# Mutating an antibody Fv against an ArnR1-like winged helix domain

The target is an ArnR1-like winged helix-turn-helix domain-containing protein from unclassified Candidatus Bathyarchaeota. The site is mostly helical surface, bordered by strands and loops, and the binder is an antibody Fv.

Target sequence: MRPRRRSRLEILYLILKSCEKGASKTQITYDARINFRISMQYLNLLEERNLVQTQQVGDRSIYKLTEKGSLLLHHLEEAVKLLQADGIPLPGGASTEG

Starting design: VH: EVQLVQSGAEVKKPGASVKVSCKASGYTFIHSLDHWVRQAPGQGLEWIGGIYPHYGEPIYRRKFQGRVTMTADTSTSTVYMELSSLRSEDTAVYYCARSRNLAIAYWGQGTLVTVSS VL: DVQVTQSPSSLSASVGDRVTITCRSSQSSYDPLLENALSWYLHKPGKAPQLLIYEASNRASGVPDRFSGSGSGTDFTLTISSLQPEDFATYYCMQALEDVDTFGQGTKVEIK

Predicted structure:
Amino acid sequence: MRPRRRSRLEILYLILKSCEKGASKTQITYDARINFRISMQYLNLLEERNLVQTQQVGDRSIYKLTEKGSLLLHHLEEAVKLLQADGIPLPGGASTEG
Amino acid sequence: EVQLVQSGAEVKKPGASVKVSCKASGYTFIHSLDHWVRQAPGQGLEWIGGIYPHYGEPIYRRKFQGRVTMTADTSTSTVYMELSSLRSEDTAVYYCARSRNLAIAYWGQGTLVTVSS
Amino acid sequence: DVQVTQSPSSLSASVGDRVTITCRSSQSSYDPLLENALSWYLHKPGKAPQLLIYEASNRASGVPDRFSGSGSGTDFTLTISSLQPEDFATYYCMQALEDVDTFGQGTKVEIK
């Protein structure tokens, strides 16, 4: 049996979730289970779309959601809740709330 | 709007090096990827490599590994490509460019590098 | 190394013709971000290349709707529905992968 291939939206969701309270690039890479170079490409896309912003804290970059990014994450979470309540299988990442 | 302005044409002898600059204006993203692409006379477009300027992290096509160096100076919004051990087949127009939407959306005006004896 | 092959290498056409150019890659991306990271460019001598299509099917800003792109994975197509005089140029596809971007060899579209 082949492992399930994750969708682009599933990976974006995990990255957005990681950034909710602020995250380093290393934490994003770990949380989304992607390699370092792919994380740069995802973060470039998210910056281009004004979904993530970068804050320097000392010598580290911390990635946080913009207002638009927080709104997107909220909508994704609500969609997941609706699909879960109807018994529809979740994309990876599963529910983030009880 | 992003604009990329490159340094002027160069004439070099075989064995020399050339360093081309590319100054960006307009909005800059931390994770932007800047590219270098060339076109030799009668040939197609050839991707040389790119750099993430904020990190100073280059990516080189294998063919150019060992002969190319890409660097960035974020204080002046300028990236550089240096190609060493020049040969006549390195004669080309060299473009700097910048990604958007996983594609190369913004292009510099090109820099002609001529390698001749 | 990734090979990106365009077909045909050249073609002759008249104004008003429908033109189709294909792009085939020897490799697809293992990350879904890049599965459709194929772009199309128009290039005329003496000018910088111009982005036409990004992410397989999205027209760049200001590109006329006669240009359309389709495909995924390893097989992609650019279609010009009704060729105009300004469309005689060389067209390139480019595939973005994790560590390398690769142009096709180009397709020259000439007036018949």

The helix running from F36 to R49 forms the middle of the target's site, mixing hydrophobic side chains such as M40 with polar and charged ones such as N44 and E47. Beside it lie Y63 on a strand and R5 and R8 near the amino terminus. Binder residues are labelled heavy or light, and unlabelled residues belong to the target. Numbering is sequential along each chain, not by an antibody scheme.

All structures and binding outcomes here are predictions, with no experimental measurements behind them. Each mutant is made from, and compared with, the current lead, which is initially the starting design.

## Heavy S99R / light S29K

Per the model, binding after heavy S99R / light S29K moves downward. Both serines sit at the fringe of the interface, heavy S99 in CDR-H3 near E48 and light S29 in CDR-L1 near R5. The mutant has no reliable bound structure, so contacts cannot say which long, positive side chain is responsible. The starting design remains the lead.

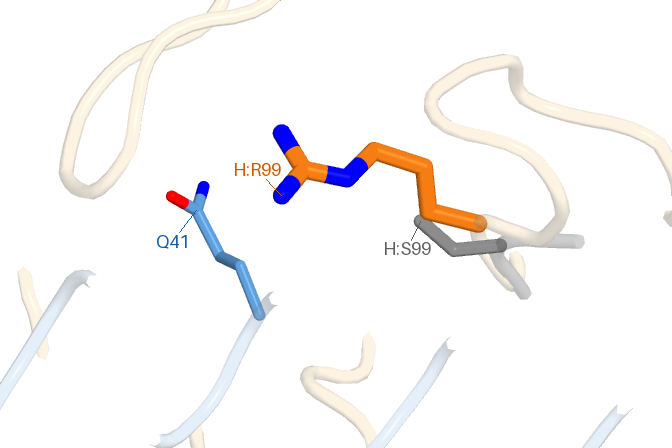
Heavy S99R near target Q41, with the mutant laid onto the earlier design's pose, the old side chain in gray, the new in orange and the target's residues in blue. Each close-up shows one of several predicted models, with close polar atoms joined by dashes; the discussion ignores those that don't recur across predictions.

## Heavy Y52L/H54Q

Heavy Y52L/H54Q may render the Fv less potent at binding than the current lead, according to the prediction. In CDR-H2, heavy Y52 rests against M40, while heavy H54 only grazes Q56 and S61. Removing both rings could loosen the loop's fit, but the mutant cannot be placed with confidence, and it is set aside.

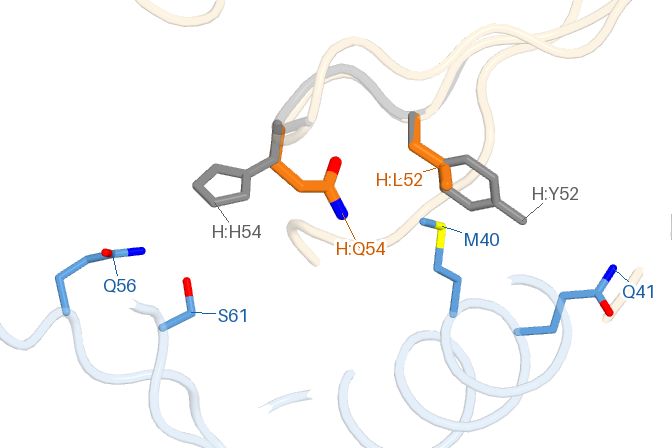
Heavy Y52L/H54Q laid onto the earlier design's pose, with target M40, Q41, Q56 and S61.

## Heavy F29S

The predicted effect of heavy F29S is that binding gets stronger. This CDR-H1 phenylalanine lies against the acidic E47 and E48, whereas serine forms a hydrogen bond to N44. A hydroxyl plausibly suits this polar patch, though changes elsewhere may matter too: heavy Y52 gains contact with R37 and heavy Y55 with F36, while light E55 loses its salt bridge to R8. The mutant becomes the current lead.

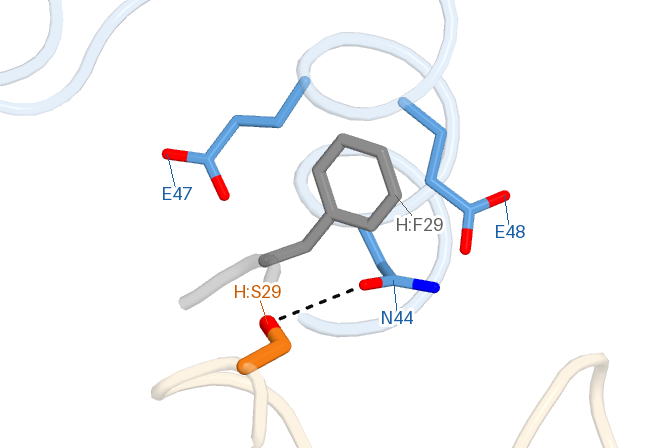
Heavy F29S with target N44, E47 and E48.

## Heavy Y52S

The heavy Y52S mutant is assessed next, and its computed binding is about on par with the current lead's. The tyrosine covers F36, R37 and M40, while serine keeps only F36. The ring's extra contacts apparently add little, a reminder that touching the target does not make a side chain essential. The lead keeps its tyrosine.

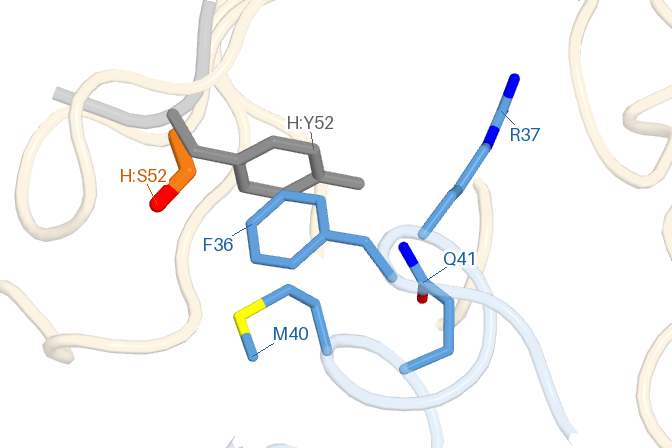
Heavy Y52S with target F36, R37, M40 and Q41.

## Heavy I30P/Y52A

What heavy I30P/Y52A does to predicted binding is weaken it greatly. In the lead, heavy I30 skims T54, S61 and Y63, and heavy Y52 lies on the central helix; the mutant yields no dependable complex. Proline restricts the backbone and lacks an amide hydrogen, so it may distort CDR-H1. The tolerance of serine at heavy 52 also casts suspicion on proline, but does not clear alanine. Neither mutation is kept.

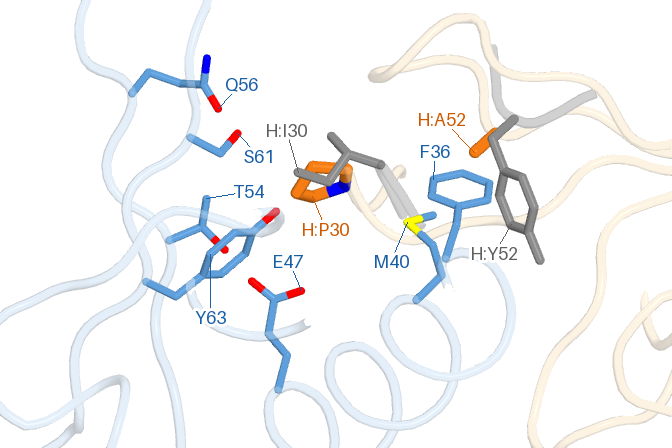
Heavy I30P/Y52A with target F36, M40, E47, T54, Q56, S61 and Y63.

## Heavy Y55P

In the model, heavy Y55P renders the Fv less sticky toward the target. This CDR-H2 tyrosine nestles against K25, F36 and M40 and hydrogen-bonds to Y63. Proline retains only faint contact with K25 and F36, having neither the reach nor the hydroxyl, which probably explains the loss. The lead is unchanged.

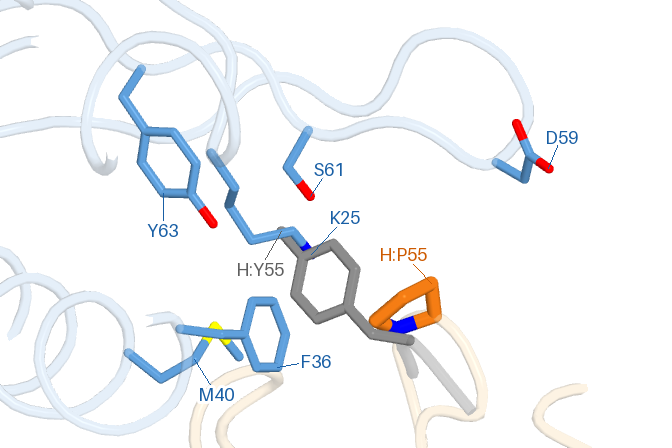
Heavy Y55P with target K25, F36, M40, D59, S61 and Y63.

## Heavy R100E

Modelled binding after heavy R100E moves downward relative to the current lead. The CDR-H3 arginine just reaches E48, while glutamate holds no lasting contact, and heavy H31 also loses its hydrogen bond to Y63. Repulsion from E48 is a reasonable inference, since charges interact even without close packing. Arginine stays.

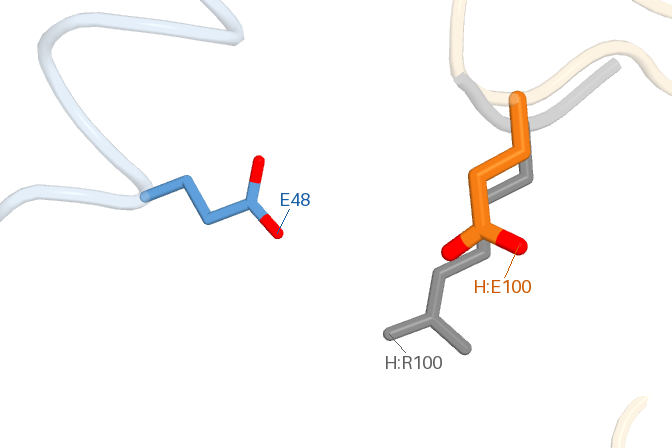
Heavy R100E with target E48.

## Heavy H31S

Heavy H31S is predicted to render the Fv more potent at binding. The CDR-H1 histidine sits among M40, L43, N44, E47 and Y63, hydrogen-bonding to the last two. Serine keeps those bonds and adds a backbone hydrogen bond to E47.

Its neighbors gain as well: heavy S29 meets E47, and heavy I30 contacts Y63 and bonds to E47 through its backbone. The smaller side chain seems to let the whole loop settle against the helix. This mutation is carried forward.

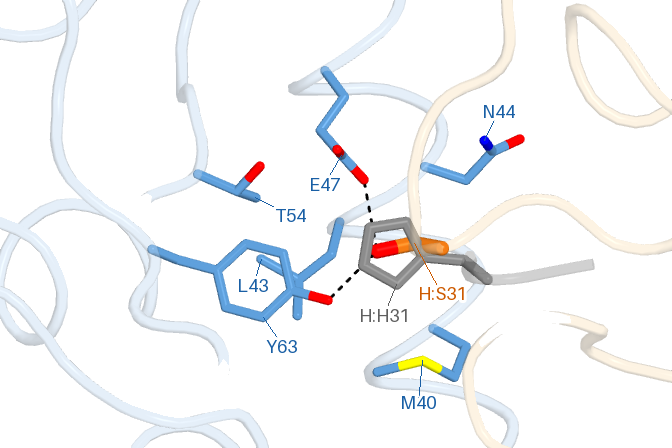
Heavy H31S with target M40, L43, N44, E47, T54 and Y63.

## Heavy S31T

The expected effect of heavy S31T is that binding gets weaker. Threonine touches more of the pocket and hydrogen-bonds to N44 and E47, and heavy R100 gains a salt bridge to E48. However, the bond to Y63 disappears, as do the backbone bonds from heavy 30 and 31 to E47 and the hold of heavy S29 on N44 and E47. One extra methyl group appears enough to unseat the loop, and the lead retains serine.

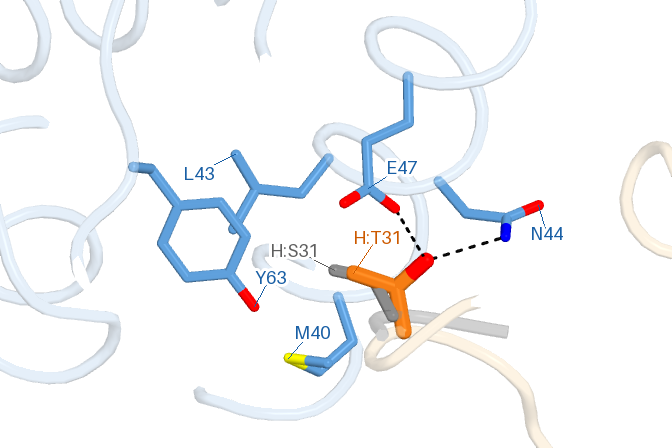
Heavy S31T with target M40, L43, N44, E47 and Y63.

## Heavy S32K

For the heavy S32K mutant, predicted binding is roughly level with the current lead's. Serine and lysine alike make only glancing contact with N44, which suggests that this CDR-H1 side chain takes little part in the interface. The mutation is not adopted.

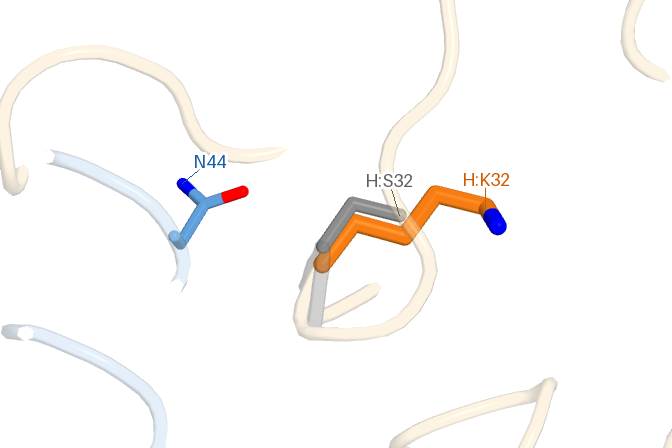
Heavy S32K with target N44.

## Heavy S29R / light E55Y

What heavy S29R / light E55Y does to computed binding is weaken it. Arginine at heavy 29 gives up serine's bond to N44, lying along E47 and E48 and bonding to the E47 backbone. In CDR-L2, tyrosine at light 55 replaces a salt bridge to R8, present again in this lead, with packing and a hydrogen bond. Either exchange could be the costly one, and both are dropped.

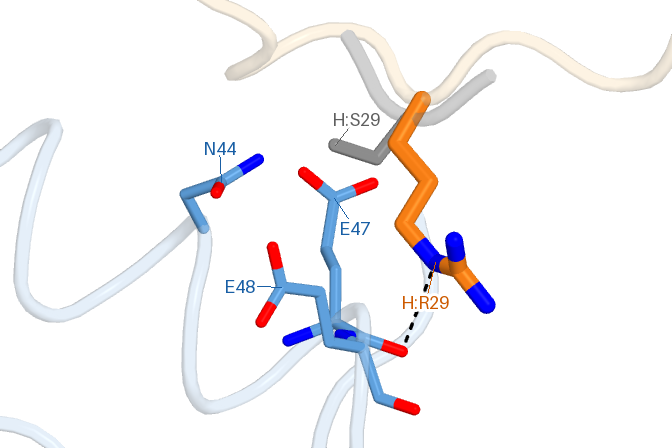
Heavy S29R with target N44, E47 and E48.

## Heavy S99R

On its own, heavy S99R renders the modelled Fv less sticky toward the target. Serine brushes N44 and E48, and arginine adds only a marginal touch on Q41. Although light D99 gains a salt bridge to R37, heavy S29 and heavy I30 lose their contacts with E47, and light Y30 loses its backbone bond to R5. The added bulk may shift the Fv on the site. The lead stays as it is.

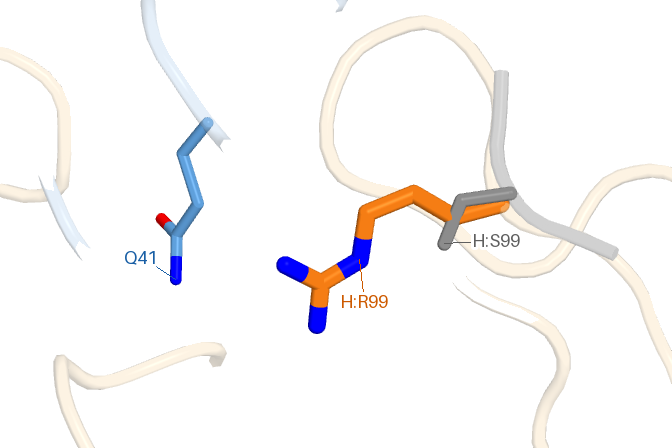
Heavy S99R with target Q41.

## Heavy S31L

Per the model, heavy S31L moves binding downward. Leucine presses against M40, L43, N44, E47 and Y63 but makes none of serine's hydrogen bonds. As with threonine, heavy S29 lets go of N44 and E47, and heavy I30 loses its backbone bond to E47. Histidine, threonine and leucine all trail serine, which points to limited room here. Serine remains.

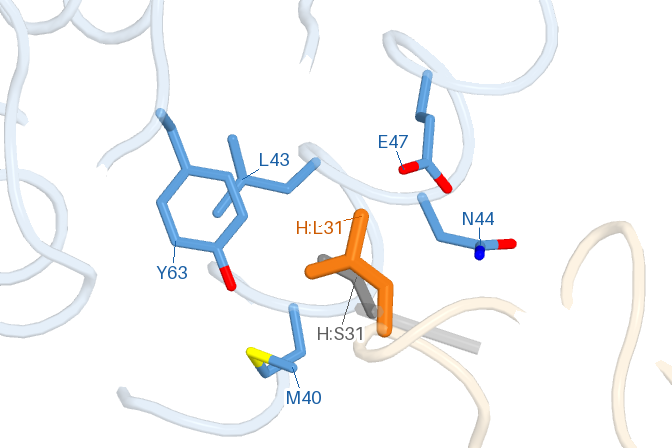
Heavy S31L with target M40, L43, N44, E47 and Y63.

## Heavy S32A / light L97G

Heavy S32A / light L97G is expected to render the Fv more potent at binding than the current lead. Alanine at heavy 32, like serine, hardly reaches N44. In CDR-L3, glycine at light 97 keeps leucine's backbone hydrogen bond to R37 and adds one to Q41. The backbone of light D99 also bonds to R37, and heavy N101 trades a hydrogen bond to R49 for contact with L45.

Glycine's small size and flexibility may help the loop approach the helix, but neither mutation is tested alone, so the credit goes to the pair. Both enter the lead.

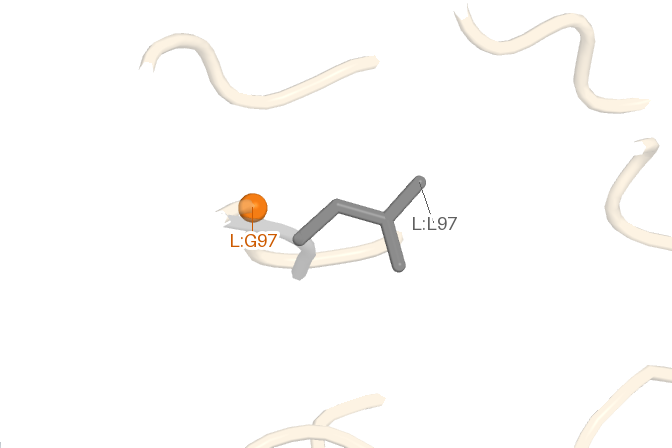
Close-up of light L97G, with no target residue near enough to be drawn.

## Heavy S29F

The predicted effect of heavy S29F is that binding gets neither clearly stronger nor clearly weaker. Restoring phenylalanine exchanges hydrogen bonds to N44 and E47 for ring contact with E47 and E48, and heavy N101 leaves L45. Heavy S99 now bonds to N44, which may compensate. Serine's earlier advantage thus seems to depend on the surrounding sequence. The lead keeps serine.

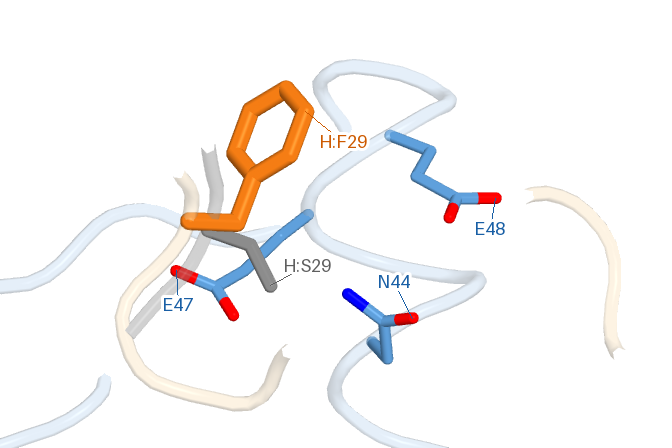
Heavy S29F with target N44, E47 and E48.

## Heavy S31L/R100Y

For heavy S31L/R100Y, computed binding is far weaker than the current lead's. Leucine again fills the pocket without hydrogen bonds, with the same losses at heavy S29 and heavy I30. Tyrosine at heavy 100 scarcely meets E48, against which arginine rests in this lead, and a new backbone bond from light E98 to N35 does not offset the losses. The drop exceeds that of leucine alone, hinting that the positive charge matters, although the two mutants come from different leads. Neither mutation is retained.

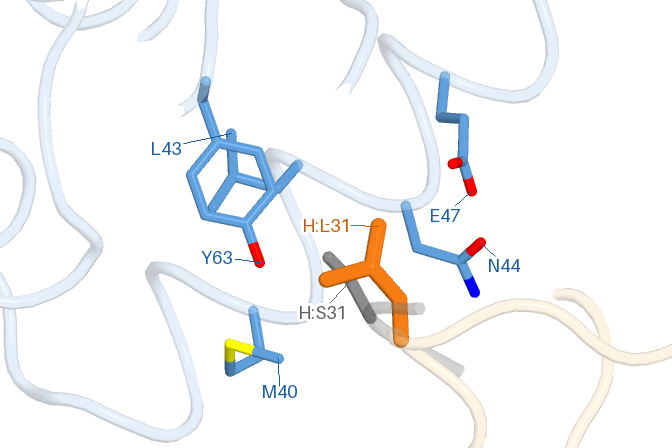
Heavy S31L with target M40, L43, N44, E47 and Y63.

## The final design

The best design overall carries heavy F29S/H31S/S32A and light L97G. It is predicted to bind far better than the starting design, with a confidently modelled interface.

Final sequence: VH: EVQLVQSGAEVKKPGASVKVSCKASGYTSISALDHWVRQAPGQGLEWIGGIYPHYGEPIYRRKFQGRVTMTADTSTSTVYMELSSLRSEDTAVYYCARSRNLAIAYWGQGTLVTVSS VL: DVQVTQSPSSLSASVGDRVTITCRSSQSSYDPLLENALSWYLHKPGKAPQLLIYEASNRASGVPDRFSGSGSGTDFTLTISSLQPEDFATYYCMQAGEDVDTFGQGTKVEIK

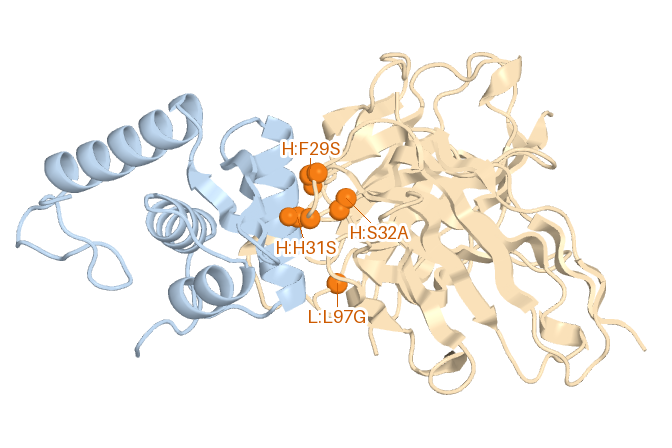
The whole final complex, with the target in pale blue, the binder in pale orange and the side chains that differ from the start as orange spheres.

## What this target wants from a binder

The predictions favor loops whose backbones can hydrogen-bond to the target's central helix. The clearest preference is for serine at heavy 31, small and polar, which bonds to E47 and Y63 while the CDR-H1 backbone engages E47. Glycine at light 97, together with alanine at heavy 32, is also favored, with the CDR-L3 backbone meeting R37 and Q41.

Around these, the predictions favor tyrosine at heavy 55 for packing and its bond to Y63, and a positive arginine at heavy 100 beside E48. Light P32 and light L33 supply nonpolar contact around I11, Y42 and L45, though no mutant tests them. Heavy 29 accepts serine or phenylalanine in the final setting, and heavy 52 tolerates serine in an earlier one.

The changes to avoid are larger side chains at heavy 31, arginine at heavy 99, glutamate at heavy 100, and proline at heavy 55 and possibly heavy 30. In these models, extra packing by one side chain is a poor trade when it costs the surrounding loop its hydrogen bonds.